Interviewer: Which surface of the target does this minibinder cover?

Designer: A mostly helical, largely nonpolar patch on the phosphocarrier protein HPr from Planctomycetota. The binder's first and second helices lie across it. All structures and outcomes here are computed, not measured.

Interviewer: The target sequence is: MAIEREIVVKNREGLHFRPIMQFVDTASRFTSRVAVRCNDREADGRSPMELLMLVATQATRVVILTDGPDEAAAAEALAKLFETGFGEA

The binder starts as: SEKERERLRRRFKSWLEQAKEVLDEIAEYAKLRDPAKEEEKKRIIKLLKDFLQEMVEYVKEYIKDDPELQKIIEEIEEELKKLQ

The two are predicted to dock like this:
Amino acid sequence: MAIEREIVVKNREGLHFRPIMQFVDTASRFTSRVAVRCNDREADGRSPMELLMLVATQATRVVILTDGPDEAAAAEALAKLFETGFGEA
Amino acid sequence: SEKERERLRRRFKSWLEQAKEVLDEIAEYAKLRDPAKEEEKKRIIKLLKDFLQEMVEYVKEYIKDDPELQKIIEEIEEELKKLQ
């Protein structure tokens, strides 16, 4: 069963280069499929360019999708990035 | 190791190829004329352009002697100069 985790973008600048690379690096540690939905788009969570095209800004709702053997651990790790604002104000 | 370098090279090549596709989308978006949203459009184009420039510089740090990737990078940089 796939996991869907809804979360809100907290950091002021949203998904720009540094947060996107943190997300991609974190996703690379897991084997499950990772996707992110936002603004009527869905992005491969391992593609910086697809994540960029989400145009996910501060206060935007996103859904993290994970599907695979380590889906729960992947969802938790990726959601924590959003919850901490990717270490940005 | 040589395997780790080849994995990184394949990853960066994939990112650069996707960047070329995104540049096509930006060019089409730039053609849309909506006077009410012109400032928002400019802001989004700048965001996308800045991201692509940062990614290219990131890849260059790892790939200095790869003619195939350097050619793709040059194509991307040329297209970025055309964006307003």

What does A19->D do, in the binder's first helix?

Designer: Predicted affinity falls. The alanine rests against target M49, and with aspartate the model cannot place the binder reliably. A charge is probably unwelcome beside that nonpolar side chain.

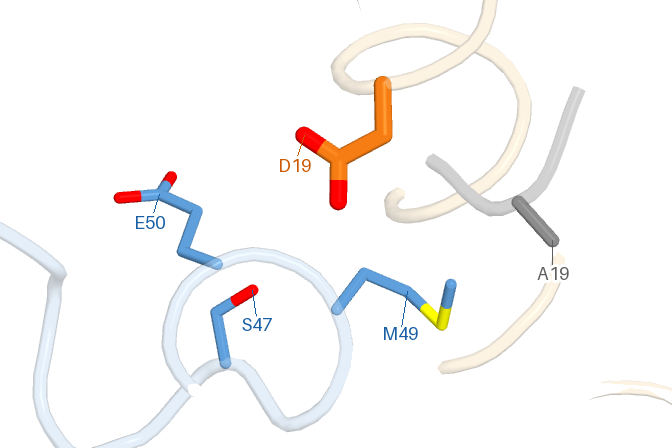
A19->D laid onto the earlier design's pose, with the old side chain gray, the new one orange, and target S47, M49 and E50 blue. These views use one predicted model apiece and draw its polar contacts as dashes; the description keeps to bonds found in a majority of the models.

Interviewer: And L48->V, in the second helix?

Designer: This mutant is more likely to bind, by the model, and becomes the running best. Leucine touches target L52 and M53, while valine keeps only L52. Binder Q18 also gains a hydrogen bond to target E50, so the shorter side chain may let the helices settle differently.

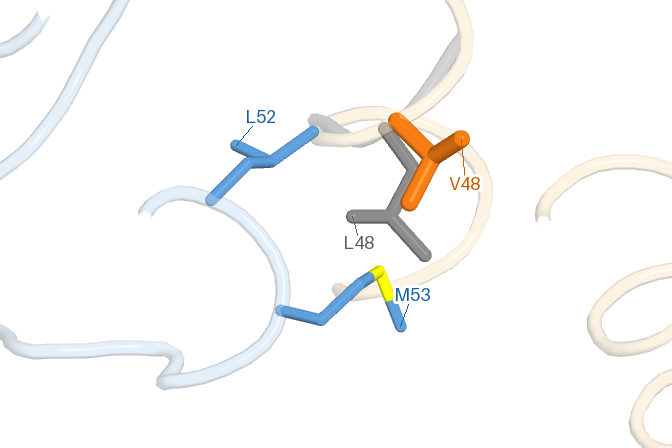
L48->V beside target L52 and M53.

Interviewer: With V48 in place, what about F51->L in the same helix?

Designer: Predicted affinity falls sharply. The phenylalanine sits among target H16, F17, I20, P48, M49 and L52, and the leucine mutant has no dependable pose. Leucine is also nonpolar, but presumably cannot fill that space as a broad, flat ring does.

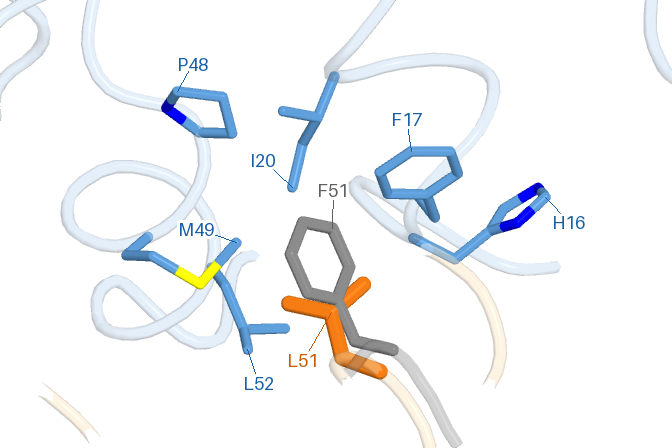
F51->L among target H16, F17, I20, P48, M49 and L52.

Interviewer: How does Q18->M fare, in the first helix?

Designer: By the model, it is less likely to bind. Glutamine hydrogen-bonds to target S47 and E50 while lying against M49. Methionine keeps only the M49 contact, and binder A19, V22 and Y58 each lose some packing. The position seems to suit a polar tip.

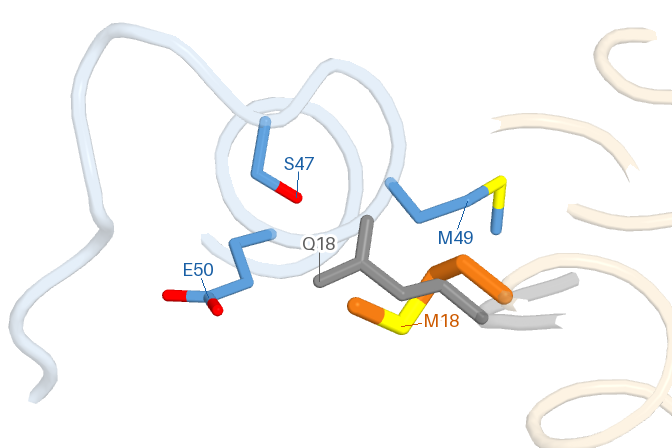
Q18->M near target S47, M49 and E50.

Interviewer: What happens with F51->Y?

Designer: The model makes it far less likely to bind. Where phenylalanine nestles between target residues including F17, I20 and L52, tyrosine yields no trustworthy complex. Its only addition is a hydroxyl, which may find neither room nor a hydrogen-bond partner there.

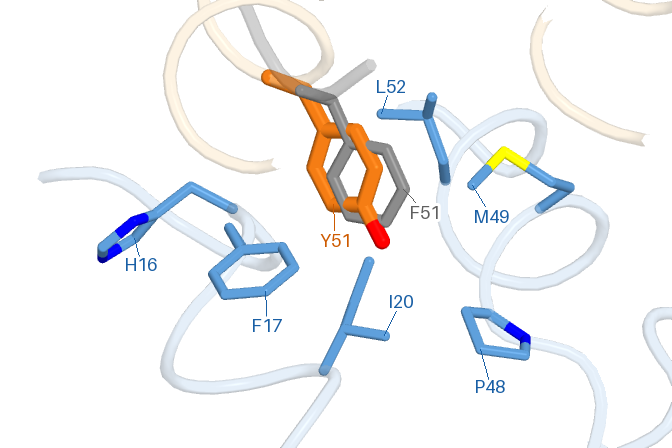
F51->Y among target H16, F17, I20, P48, M49 and L52.

Interviewer: And I26->F, further along the first helix?

Designer: Predicted affinity drops. Isoleucine only grazes target M53, and phenylalanine packs properly against it. However, binder Q18 loses its bond to target E50, and binder A19 leaves target M49. The ring may gain its contact by disturbing the fit nearby.

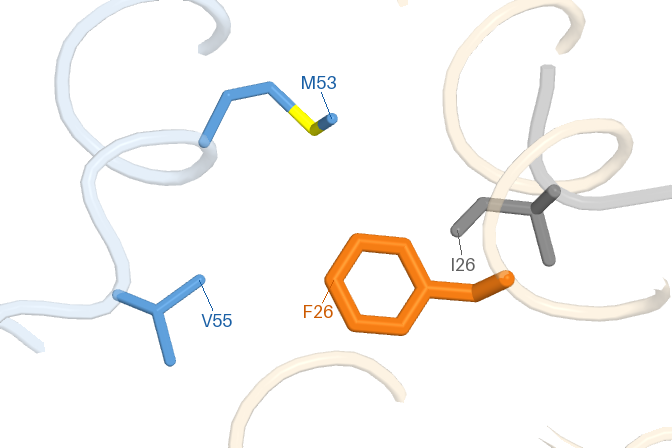
I26->F beside target M53 and V55.

Interviewer: What does the model make of A19->V?

Designer: It rates this mutant less likely to bind. Valine is larger than alanine, yet hardly reaches target M49. Binder M55 shifts from target M49 to P48, and binder Q18 loses target E50, suggesting that the branched side chain nudges the binder out of position.

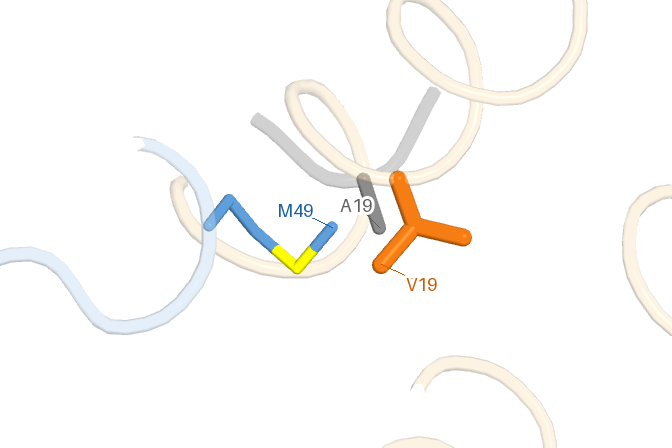
A19->V next to target M49.

Interviewer: How about W15->E, in the first helix?

Designer: That lowers predicted affinity. Tryptophan spans target M21 and P48, whereas glutamate reaches only P48. Binder Q18, A19 and Y58 lose contacts too. A smaller, charged side chain is probably a poor cover for this nonpolar stretch.

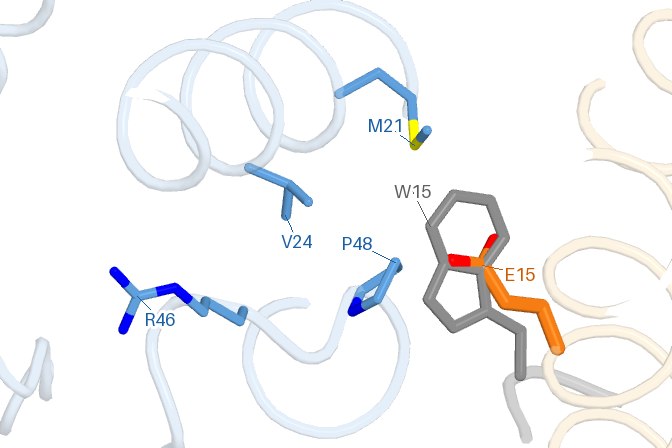
W15->E with target M21, V24, R46 and P48.

Interviewer: And V22->L, also in the first helix?

Designer: Predicted affinity rises, and L22 joins V48 in the running best. Both side chains touch target M49 and M53. Meanwhile, binder Q18 loses its bond to target E50, and binder A19 and F51 no longer pack against target M49, so the contacts don't explain the gain. Leucine's longer reach or greater preference for helices may help.

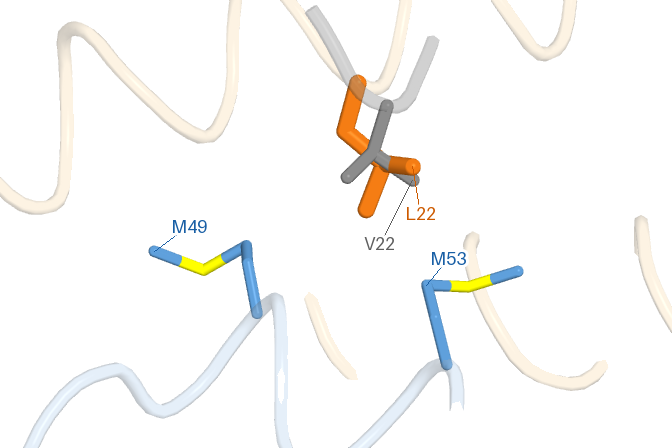
V22->L beside target M49 and M53.

Interviewer: On that background, what does W15->L do?

Designer: The mutant is less likely to bind, by the model. Tryptophan now covers target M21, P48 and M49, and leucine gives up M49. Binder L22 also loses target M53. New contacts elsewhere, including hydrogen bonds from binder E54 to target H16 and the F17 backbone, apparently do not make up for the missing ring.

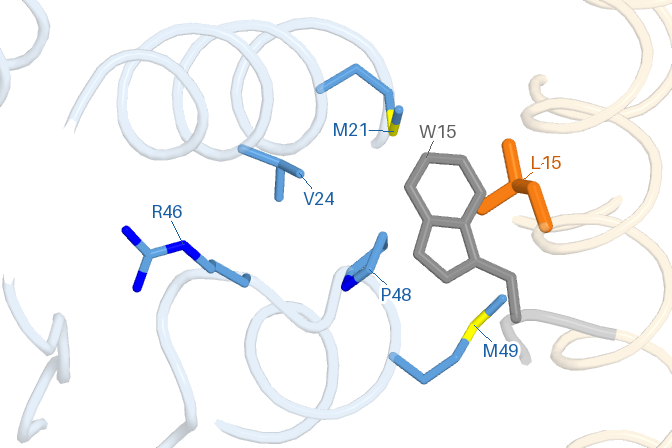
W15->L with target M21, V24, R46, P48 and M49.

Interviewer: And W15->I?

Designer: There is a large fall in predicted affinity. Isoleucine loses target P48 and merely brushes M21 and M49. Binder F51 regains target M49, but binder L22 loses target M53. Branching close to the backbone may make isoleucine a poorer substitute than leucine here.

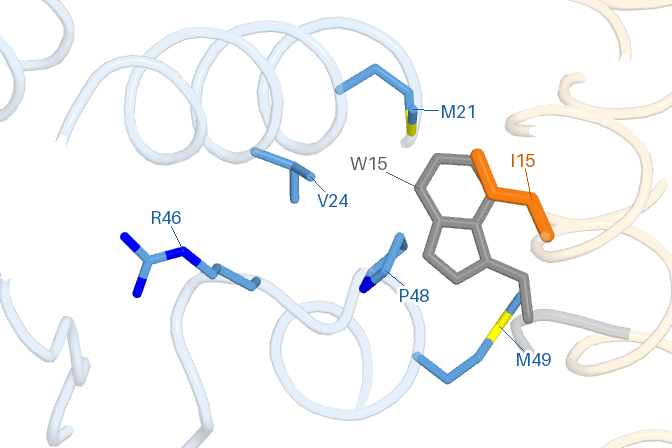
W15->I with target M21, V24, R46, P48 and M49.

Interviewer: What about W15->R?

Designer: Binding becomes much less likely, by the model. Tryptophan's packing against target M21, P48 and M49 gives way to an uncertain placement of the binder. Arginine is long, but this site seems to need a broad nonpolar face.

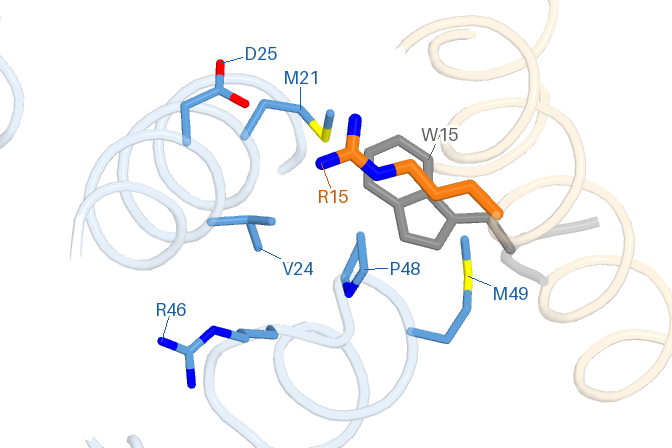
W15->R with target M21, V24, D25, R46, P48 and M49.

Interviewer: In the second helix, how does M55->A fare?

Designer: Predicted affinity falls steeply. Methionine touches target F17 and M49. Alanine keeps only F17, while binder F51 picks up target M49. The likely cost is lost nonpolar bulk, since a methyl group fills much less of the interface.

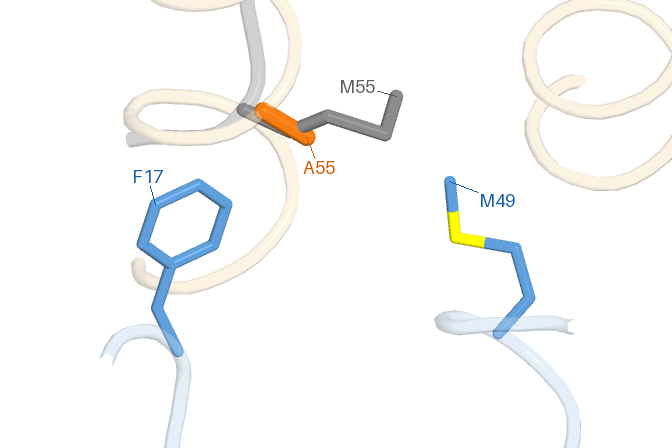
M55->A beside target F17 and M49.

Interviewer: And the neighbouring mutation, E54->I?

Designer: The model finds it far less likely to bind. Glutamate and isoleucine both lie against target F17, and nothing else is gained or lost, so the contacts leave this result unexplained.

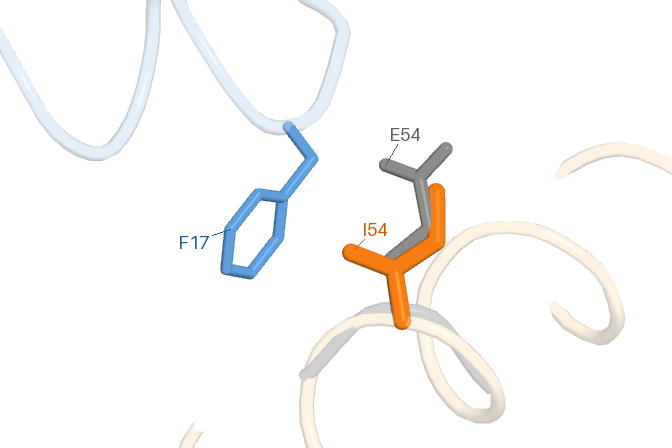
E54->I next to target F17.

Interviewer: Back in the first helix, what does A19->W do?

Designer: Predicted affinity goes down. Alanine only skims target M49 in the running best, and tryptophan packs against it. Binder E54 gains hydrogen bonds to target H16 and the F17 backbone, but binder L22, F51 and M55 lose target M53, P48 and M49, respectively. As with valine, extra bulk here seems to displace other packing.

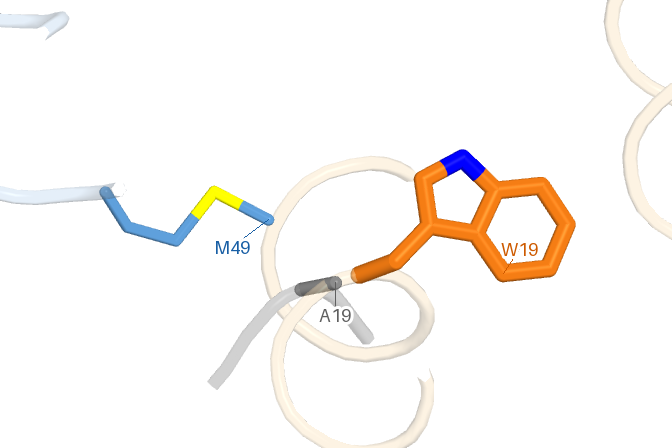
A19->W next to target M49.

Interviewer: What happens with M55->F?

Designer: Predicted affinity rises sharply, and the running best now carries F55 with L22 and V48. Phenylalanine keeps target F17 and gives up M49, so methionine's contact with the latter appears dispensable. Binder W15 gains a hydrogen bond to the backbone of target R46, and binder A19 returns to target M49. Pairing two aromatic rings may seat the whole binder better.

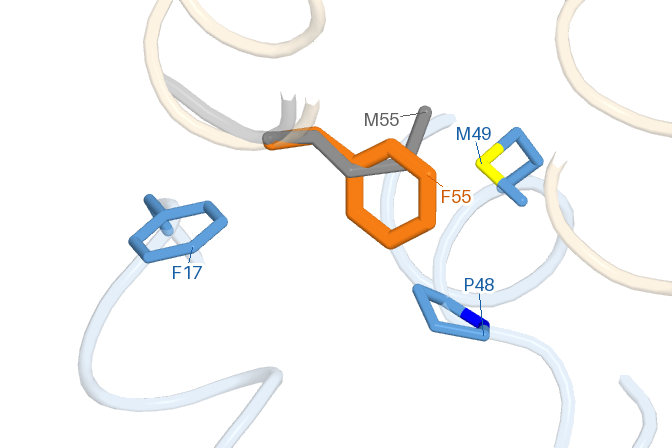
M55->F with target F17, P48 and M49.

Interviewer: With F55 present, how does W15->L fare?

Designer: It is much less likely to bind, by the model. Tryptophan here touches target M21, V24, P48 and M49 and bonds to the R46 backbone. Leucine retains only P48 and M49, and its side chain cannot donate a hydrogen bond. Binder L47 also loses target V55. The mutation costs more than before, plausibly because tryptophan now does more.

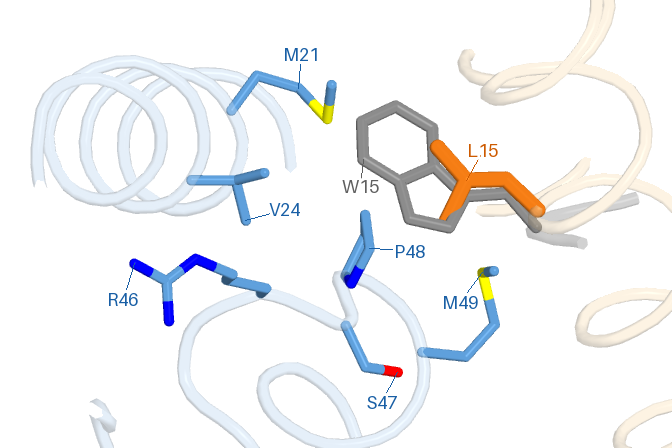
W15->L with target M21, V24, R46, S47, P48 and M49.

Interviewer: And F55->E?

Designer: Predicted affinity falls a long way. The ring that meets target F17 is gone, and the model finds no convincing arrangement of the pair. Burying a carboxylate among nonpolar side chains is probably too costly.

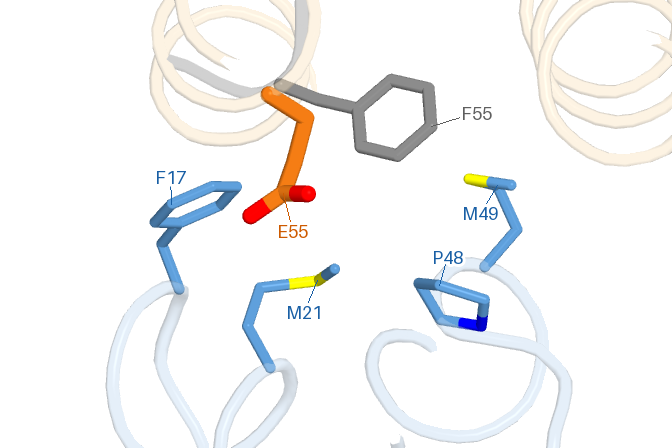
F55->E laid onto the earlier design's pose, with target F17, M21, P48 and M49.

Interviewer: What does L22->A do?

Designer: The model rates it less likely to bind. Leucine lies across target M49 and M53, while alanine scarcely reaches M53, and binder W15 loses target M49. Binder E25 gains a salt bridge to target R41 and contact with M53, and binder V48 packs against target L52. These gains apparently cannot replace leucine's cover over the methionines.

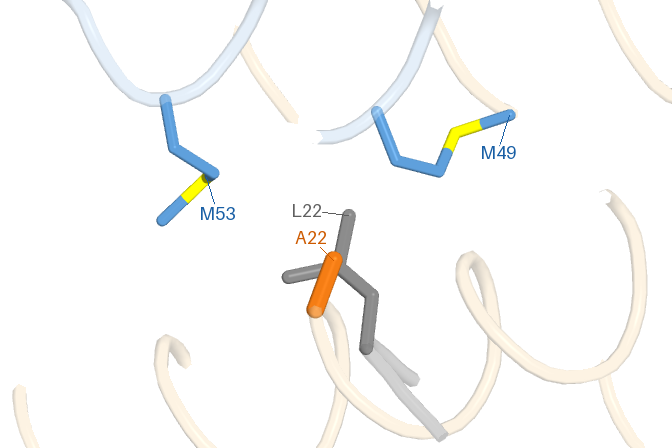
L22->A beside target M49 and M53.

Interviewer: Which design ranks highest overall?

Designer: The one combining V22->L, L48->V and M55->F. It is far more likely to bind than the starting design, by the model, and its interface is predicted with confidence. Its sequence is: SEKERERLRRRFKSWLEQAKELLDEIAEYAKLRDPAKEEEKKRIIKLVKDFLQEFVEYVKEYIKDDPELQKIIEEIEEELKKLQ

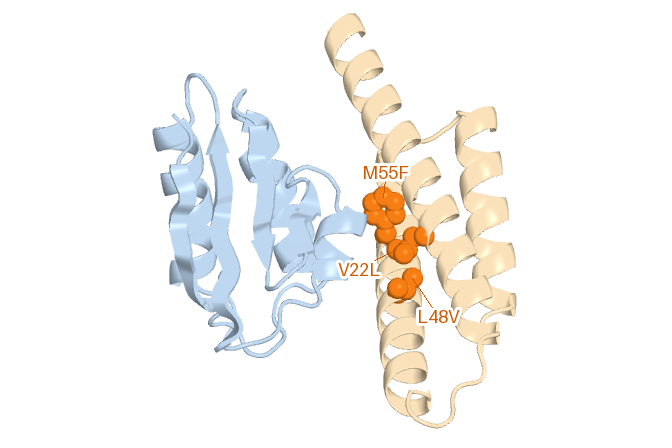
The whole final complex, with the target pale blue, the binder pale orange, and side chains that differ from the start as orange spheres.

Interviewer: So what does this target want from a binder?

Designer: The predictions favor aromatic side chains over its nonpolar patch. Binder W15 covers target M21, V24, P48 and M49 and bonds to the R46 backbone. Binder F51 fits among target F17, I20, P48 and L52, and binder F55 meets target F17.

Around those rings, they favor leucine at binder position 22 over the target's methionines, a small alanine at 19 and valine rather than leucine at 48. They also favor keeping two polar binder residues: Q18, which bonds to target S47, and E54, beside target F17. Binder L47 and Y58 add packing, though no mutant tests them.

The changes to avoid, by the model, are charges at binder positions 15, 19 and 55, smaller side chains at 15, 22, 51 and 55, a hydroxyl on the ring at 51, and extra bulk at 19 or 26.